# Designing a minibinder against UbiT

A tyrosine in the C-terminal helix of UbiT, right beside a phenylalanine, is the landmark of this largely hydrophobic site. UbiT is a ubiquinone biosynthesis accessory factor from Gammaproteobacteria, and the binder is a 76-residue, three-helix miniprotein. Every structure and every effect on binding below comes from computation rather than experiment.

Target: MQNSYQSVETGLNPKIPPFIAAPLKMVPNVVHTQLLVAVLNHLFKQQLSEGDLDFLESRTAVIRLLDAGVEFRFTKGRKGLVAHSGEGPIDLAISGDLYDFLQLSLGKEDPDTLFFQRRIRLEGDVELGLETKNLIYGLDVEALSIPAPLRMAFNKAMSFYQTRSK

Starting binder: SEEEEKLEGIMAEIMESMKKNFPPELLKKFEDMYDEALKELKKAGQDSIEDRAAAFIILYLVAVLVKAKEEEEEEQ

Computed backbone of the complex, before any changes:
Amino acid sequence: MQNSYQSVETGLNPKIPPFIAAPLKMVPNVVHTQLLVAVLNHLFKQQLSEGDLDFLESRTAVIRLLDAGVEFRFTKGRKGLVAHSGEGPIDLAISGDLYDFLQLSLGKEDPDTLFFQRRIRLEGDVELGLETKNLIYGLDVEALSIPAPLRMAFNKAMSFYQTRSK
Amino acid sequence: SEEEEKLEGIMAEIMESMKKNFPPELLKKFEDMYDEALKELKKAGQDSIEDRAAAFIILYLVAVLVKAKEEEEEEQ
């Protein structure tokens, strides 16, 4: 199988580091990615309609949850983000722990802080990284109205996890 | 709607996999938290398929974290 590793001319990091996802024997990566991109398409509905995510067309992005050992591979199609089940080069990796991604999504943490402290990291194509930062930074200005029950669900879930992880 | 049915199908597929692969106590905890989230979303009038999907994936990923942590401890 051809190596999708790109070690040359990435600009930010000459390589996108290998990520060995924990085997999710129960669910193929593409299936849970389909659910994630549906949620993201909802959250970015305004930005999608304005073309703000067009920079991802024909490019492969991956979100990596380092603590869960899970990866979501996707691209942008004509109607929005779509799960990408193929193998091949990854143009942009967005990595971090679940907690930090949810803090970003809930508007609880300033994106500049998360990037500066390397709690959320961008690796790969420099231009895509810059465009992704700009998208996220613009989103922070118009913070999403996340229903209170979702905040409560997140808080309960994280409390459960923290109790078990001691 | 057609999109709603697709998302419900995806969530059902993941749920069937969890029933097969999760320890029963973890599955029960996921189900209890998800049922609670759905009830609160409905009370708030914010129970669109997208809101339900967001609750589902948040709780699912936390459950995956718990499962991964427990497996790591068993290997030590």

Mutations are always in the binder, and each mutant is built on, and compared with, the working design, meaning the best so far.

## Helix 3 and its neighbors

The first mutant combines Lys69Arg and Glu70Arg. Lys69 rests against target Ser165, and Glu70 forms a salt bridge with target Arg164. Predicted binding resembles that of the working design, which stays. Arg69 hydrogen-bonds to target Tyr161, while Arg70 puts a like charge near Arg164, so a gain may be offsetting a loss.

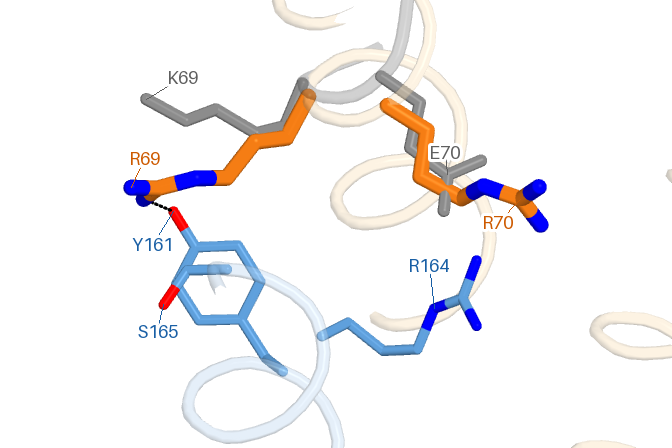
Lys69Arg and Glu70Arg near target Tyr161, Arg164 and Ser165, with old side chains gray, new ones orange and target residues blue. Dashes in these pictures mark polar contacts in a single prediction; the description keeps to bonds found in a majority of the models.

Next come Gln46Lys and Leu61Glu. Gln46 touches target Pro147, and Leu61 nestles among target Leu65, Phe72 and Leu98. The pair is predicted to make the binder bind worse. Lys46 keeps its contact, while Glu61 hydrogen-bonds to target His32 but loses Leu98. Burying a carboxylate in a greasy pocket is the likely cost.

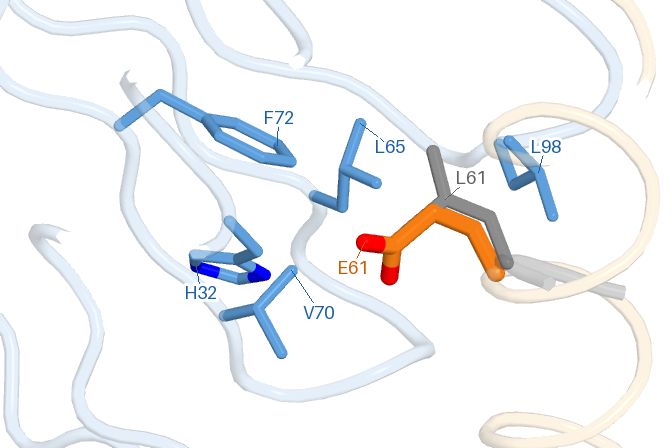
Leu61Glu among target His32, Leu65, Phe72 and Leu98.

Glu36Tyr and Phe56Leu replace a salt bridge to target Lys156 and a ring lying on target Leu35. Modelling suggests that they severely hinder recognition. Tyr36 meets Ala153 and Lys156 without a charge to offer, Leu56 finds no lasting partner, and the binder shifts position. Either loss could be responsible.

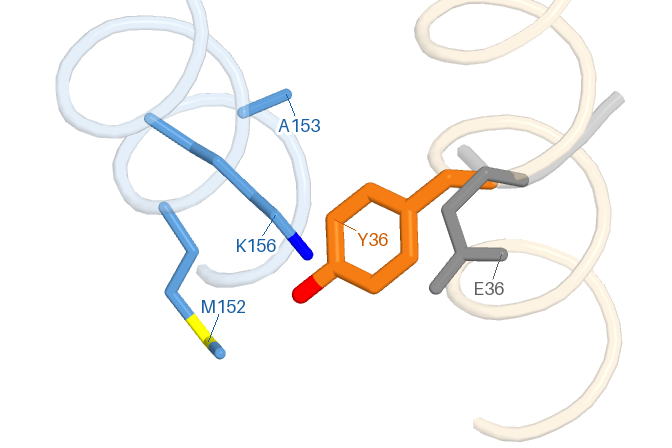
Glu36Tyr beside target Met152, Ala153 and Lys156.

## Helices 1 and 2 and the surrounding contacts

Leu7Glu and Phe22Val alter residues touching target Ala38 and Met26, respectively. This mutant is predicted to perform far worse than the working design. Both contacts survive, though binder Ile58 loses target Leu102. A charge at 7 and a smaller side chain at 22 may cover these nonpolar surfaces poorly.

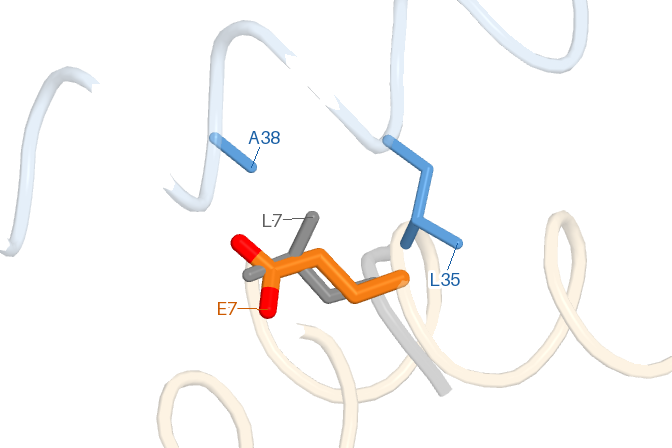
Leu7Glu near target Leu35 and Ala38.

With Tyr60Ile and Val62Phe, the old tyrosine only grazes target Met26, Val27 and His32, and the valine sits on target Ala157. The modelled interaction is much weaker. Ile60 has no stable contact, while Phe62 reaches target Leu98, Leu102, Ala157, Met158 and Tyr161. Meanwhile binder Ser17 and Phe22 let go of Met26, so the bulky ring may gain its contacts by unseating other parts of the binder.

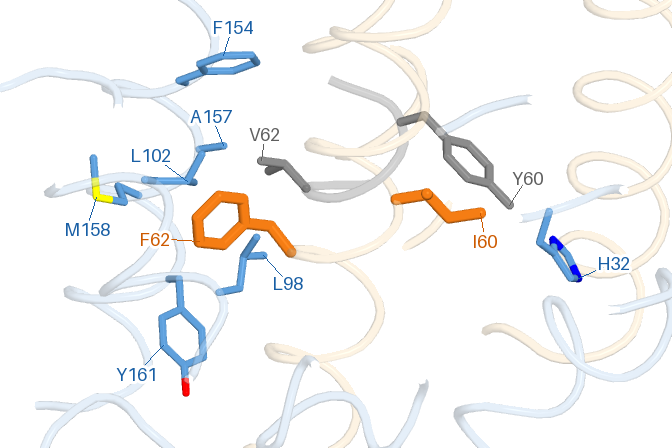
Val62Phe and Tyr60Ile with target His32, Leu98, Leu102, Ala157 and Tyr161.

Leu7Gln and Glu36Asp revisit the contact with target Ala38 and the salt bridge to target Lys156. Computed binding trails that of the working design. Gln7 still touches Ala38, but Asp36, a methylene shorter, apparently cannot reach the lysine. The more polar position 7 may contribute too.

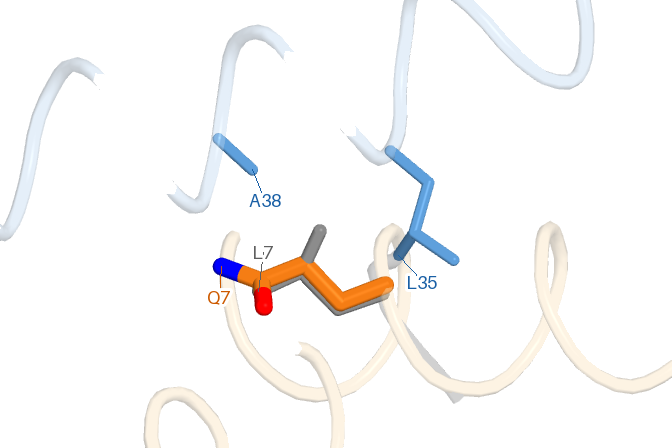
Leu7Gln near target Leu35 and Ala38.

Glu13Asp and Lys29Val change residues leaning on target Val31 and Phe160, respectively. The mutant is expected to bind no differently, and is not kept. Asp13 loses its contact, Val29 stays on Phe160, and binder Glu25 gains a salt bridge to target Arg164. Position 29 probably serves Phe160 through its carbons rather than its charge.

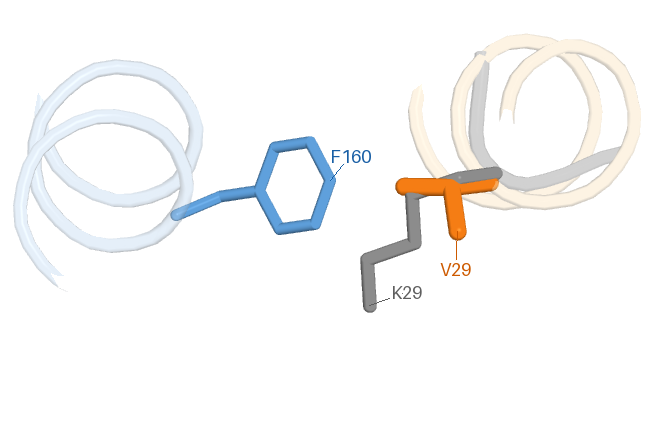
Lys29Val next to target Phe160.

Phe22Tyr arrives with Met33Glu, where the originals contact target Met26 and Ala157, respectively. Modelling suggests that the pair hinders recognition. Tyr22 moves to target Pro23, binder Ser17 loses its hydrogen bond to the Met26 backbone, and Glu33 merely brushes target Lys156. Lost nonpolar packing at either position could explain it.

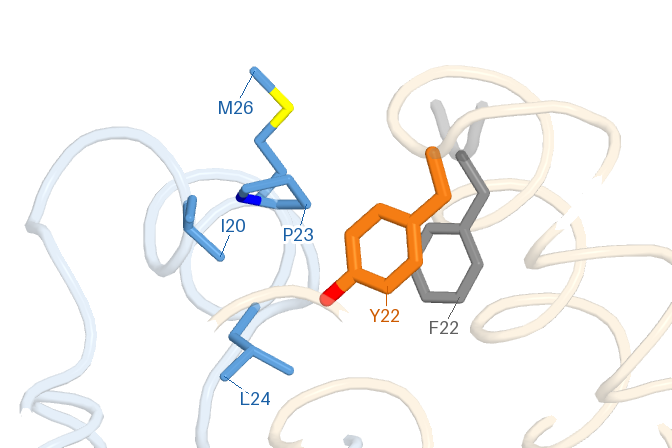
Phe22Tyr among target Ile20, Pro23, Leu24 and Met26.

Another mutant pairs Phe22Tyr, again at target Met26, with Ala44Met, where the alanine sits against target Pro149. Its predicted performance falls far below the working design's. Tyr22 again moves to Pro23 and the Ser17 hydrogen bond again disappears, which casts suspicion on the tyrosine. Met44 only skims target Ala148, perhaps being too long to fit against the proline.

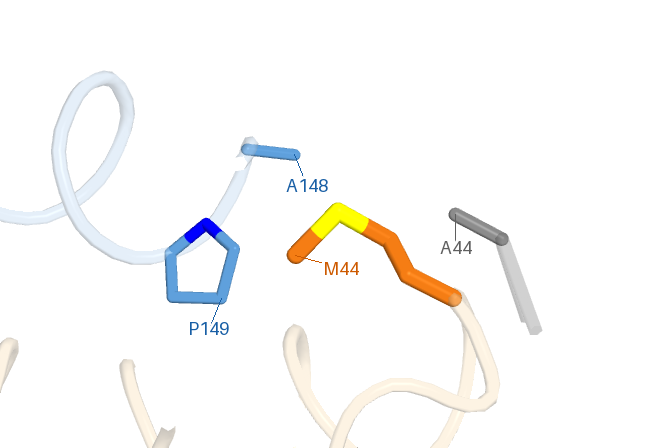
Ala44Met beside target Ala148 and Pro149.

## Along helix 3, from target Tyr161 to His42

Now take Ile57Leu and Leu65Pro. Ile57 contacts target Leu35 and Leu36, and binder Leu65 touches target Asp67, Ala68, Leu98 and Tyr161. The computed interaction is weaker. Leu57 keeps its partners and adds Val39, but Pro65 retains only Tyr161. Proline lacks the amide hydrogen a helix needs, making it the likelier culprit.

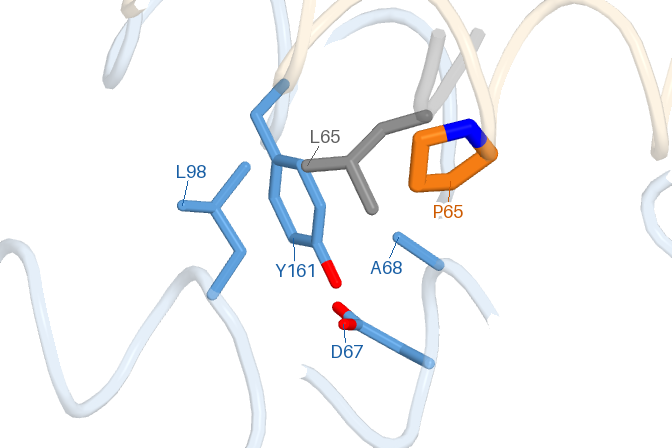
Leu65Pro with target Asp67, Ala68, Leu98 and Tyr161.

Glu40Asp and Leu65Ser change a residue resting on target Pro149 and that same leucine beside target Asp67 and Tyr161. Predicted binding surpasses that of the working design, and both mutations are carried forward. Asp40 hardly reaches Pro149, while Ser65 keeps Asp67, Ala68 and Tyr161. Elsewhere, binder Glu25 pairs with target Arg164, and binder Asp51 hydrogen-bonds to target His42. A small polar residue may suit the neighborhood of Asp67, though neither mutation is tested alone.

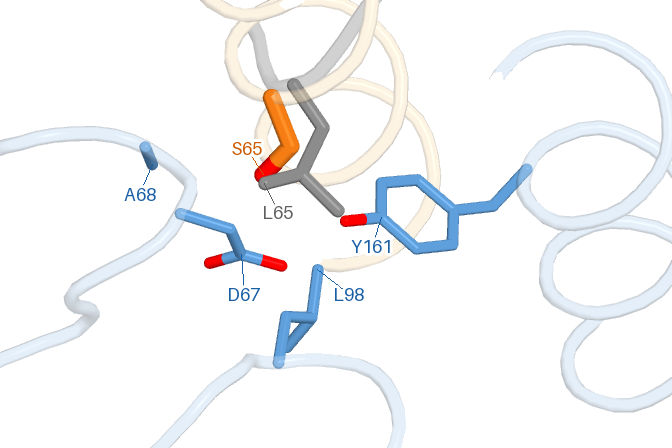
Leu65Ser with target Asp67, Ala68, Leu98 and Tyr161.

Glu50Val and Ala55Leu follow, with Glu50 lying against target His42 and Ala55 just brushing target Leu150. They make no appreciable difference to predicted binding and are left behind. Val50 stays on His42 and Leu55 settles onto Leu150, but the Asp51 hydrogen bond is lost, possibly cancelling the extra packing.

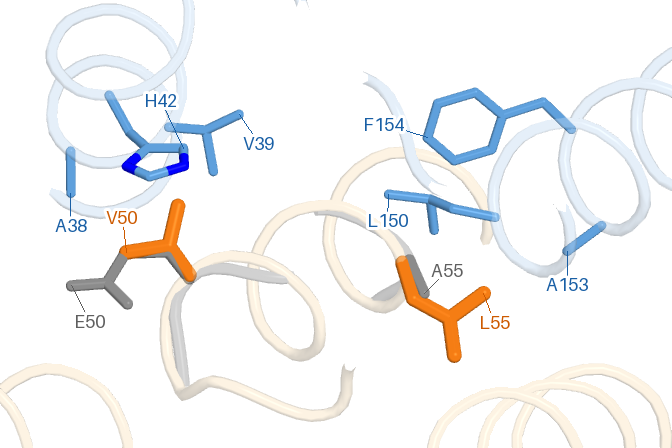
Glu50Val and Ala55Leu near target Val39, His42, Leu150 and Phe154.

In the Leu59Gly and Ser65Ala mutant, the outgoing leucine covers target Ala157, and the serine touches target Asp67, Ala68 and Tyr161. Modelling suggests that recognition suffers badly. Gly59 makes no steady contact and Ala65 keeps only Tyr161. Glycine probably both leaves a gap and loosens the helix, so the serine hydroxyl's own value remains uncertain.

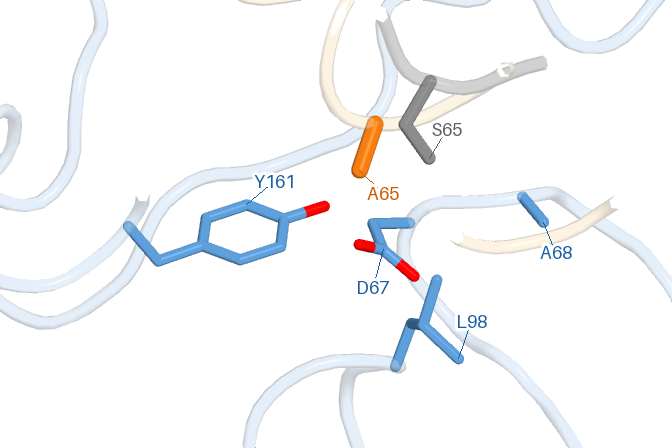
Ser65Ala with target Asp67, Ala68, Leu98 and Tyr161.

Ile58Ala and Ser65Pro alter that serine again, along with an isoleucine tucked against target Leu102 and Phe154. The mutant is predicted to perform far worse. Ala58 loses Leu102, Pro65 loses Ala68, and the Glu25 salt bridge goes. An underfilled pocket and a distorted helix are both plausible causes.

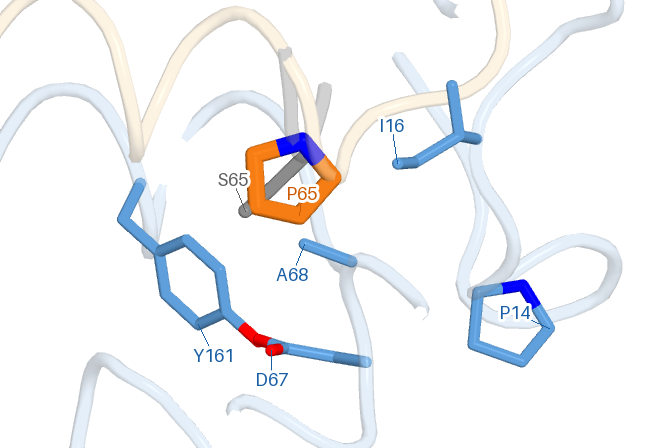
Ser65Pro near target Asp67, Ala68 and Tyr161, with the old binder laid onto the new pose.

Ile10Gln and Asp51Asn replace an isoleucine touching target Val31 and Leu35, and an aspartate that hydrogen-bonds to target His42 and touches Pro147. The modelled interaction is stronger, and both are kept. Gln10 stays on Val31 and adds a hydrogen bond to target Gln34, while Asn51 still bonds to His42. Neutral amides may suit these spots by hydrogen-bonding without burying a charge, but the credit cannot be divided.

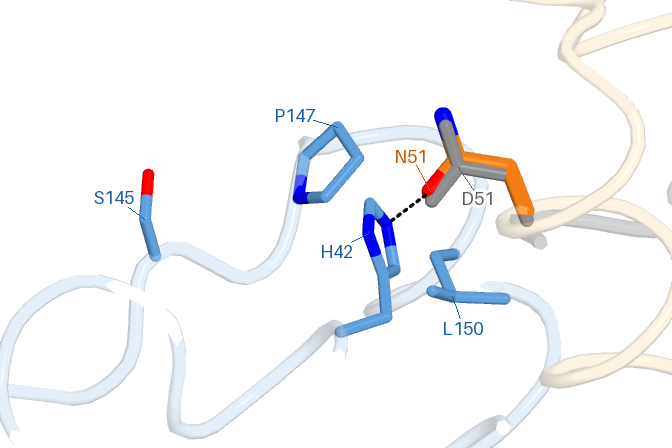
Asp51Asn near target His42, Ser145, Pro147 and Leu150.

## The whole interface

The best design overall carries Ile10Gln, Glu40Asp, Asp51Asn and Leu65Ser. It is predicted to bind better than the start, with a confidently modelled interface.

Final binder: SEEEEKLEGQMAEIMESMKKNFPPELLKKFEDMYDEALKDLKKAGQDSIENRAAAFIILYLVAVSVKAKEEEEEEQ

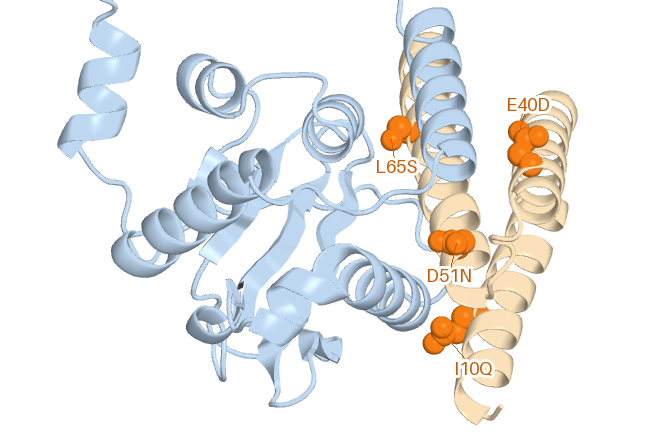
The final complex, with the target pale blue, the binder pale orange and side chains that differ from the start as orange spheres.

Because the mutations come in pairs, advice on any one position is an inference. The predictions favor a hydrophobic helix 3: binder Phe56 and Ile57 on target Leu35, Ile58 against target Leu102 and Phe154, Leu61 by target Phe72, and Leu59 and a compact Val62 over target Ala157. They also favor keeping binder Leu7, Phe22 and a small Ala44.

Around that core, they favor a glutamate at binder position 36, long enough to reach target Lys156, amides at 10 and 51 for target Gln34 and His42, and serine at 65 near target Tyr161. Binder positions 13, 29, 50, 55, 69 and 70 look more tolerant. The changes to avoid are proline or glycine within helix 3, a charge at 61, a shrunken 58, a bulky 62 and tyrosine at 22.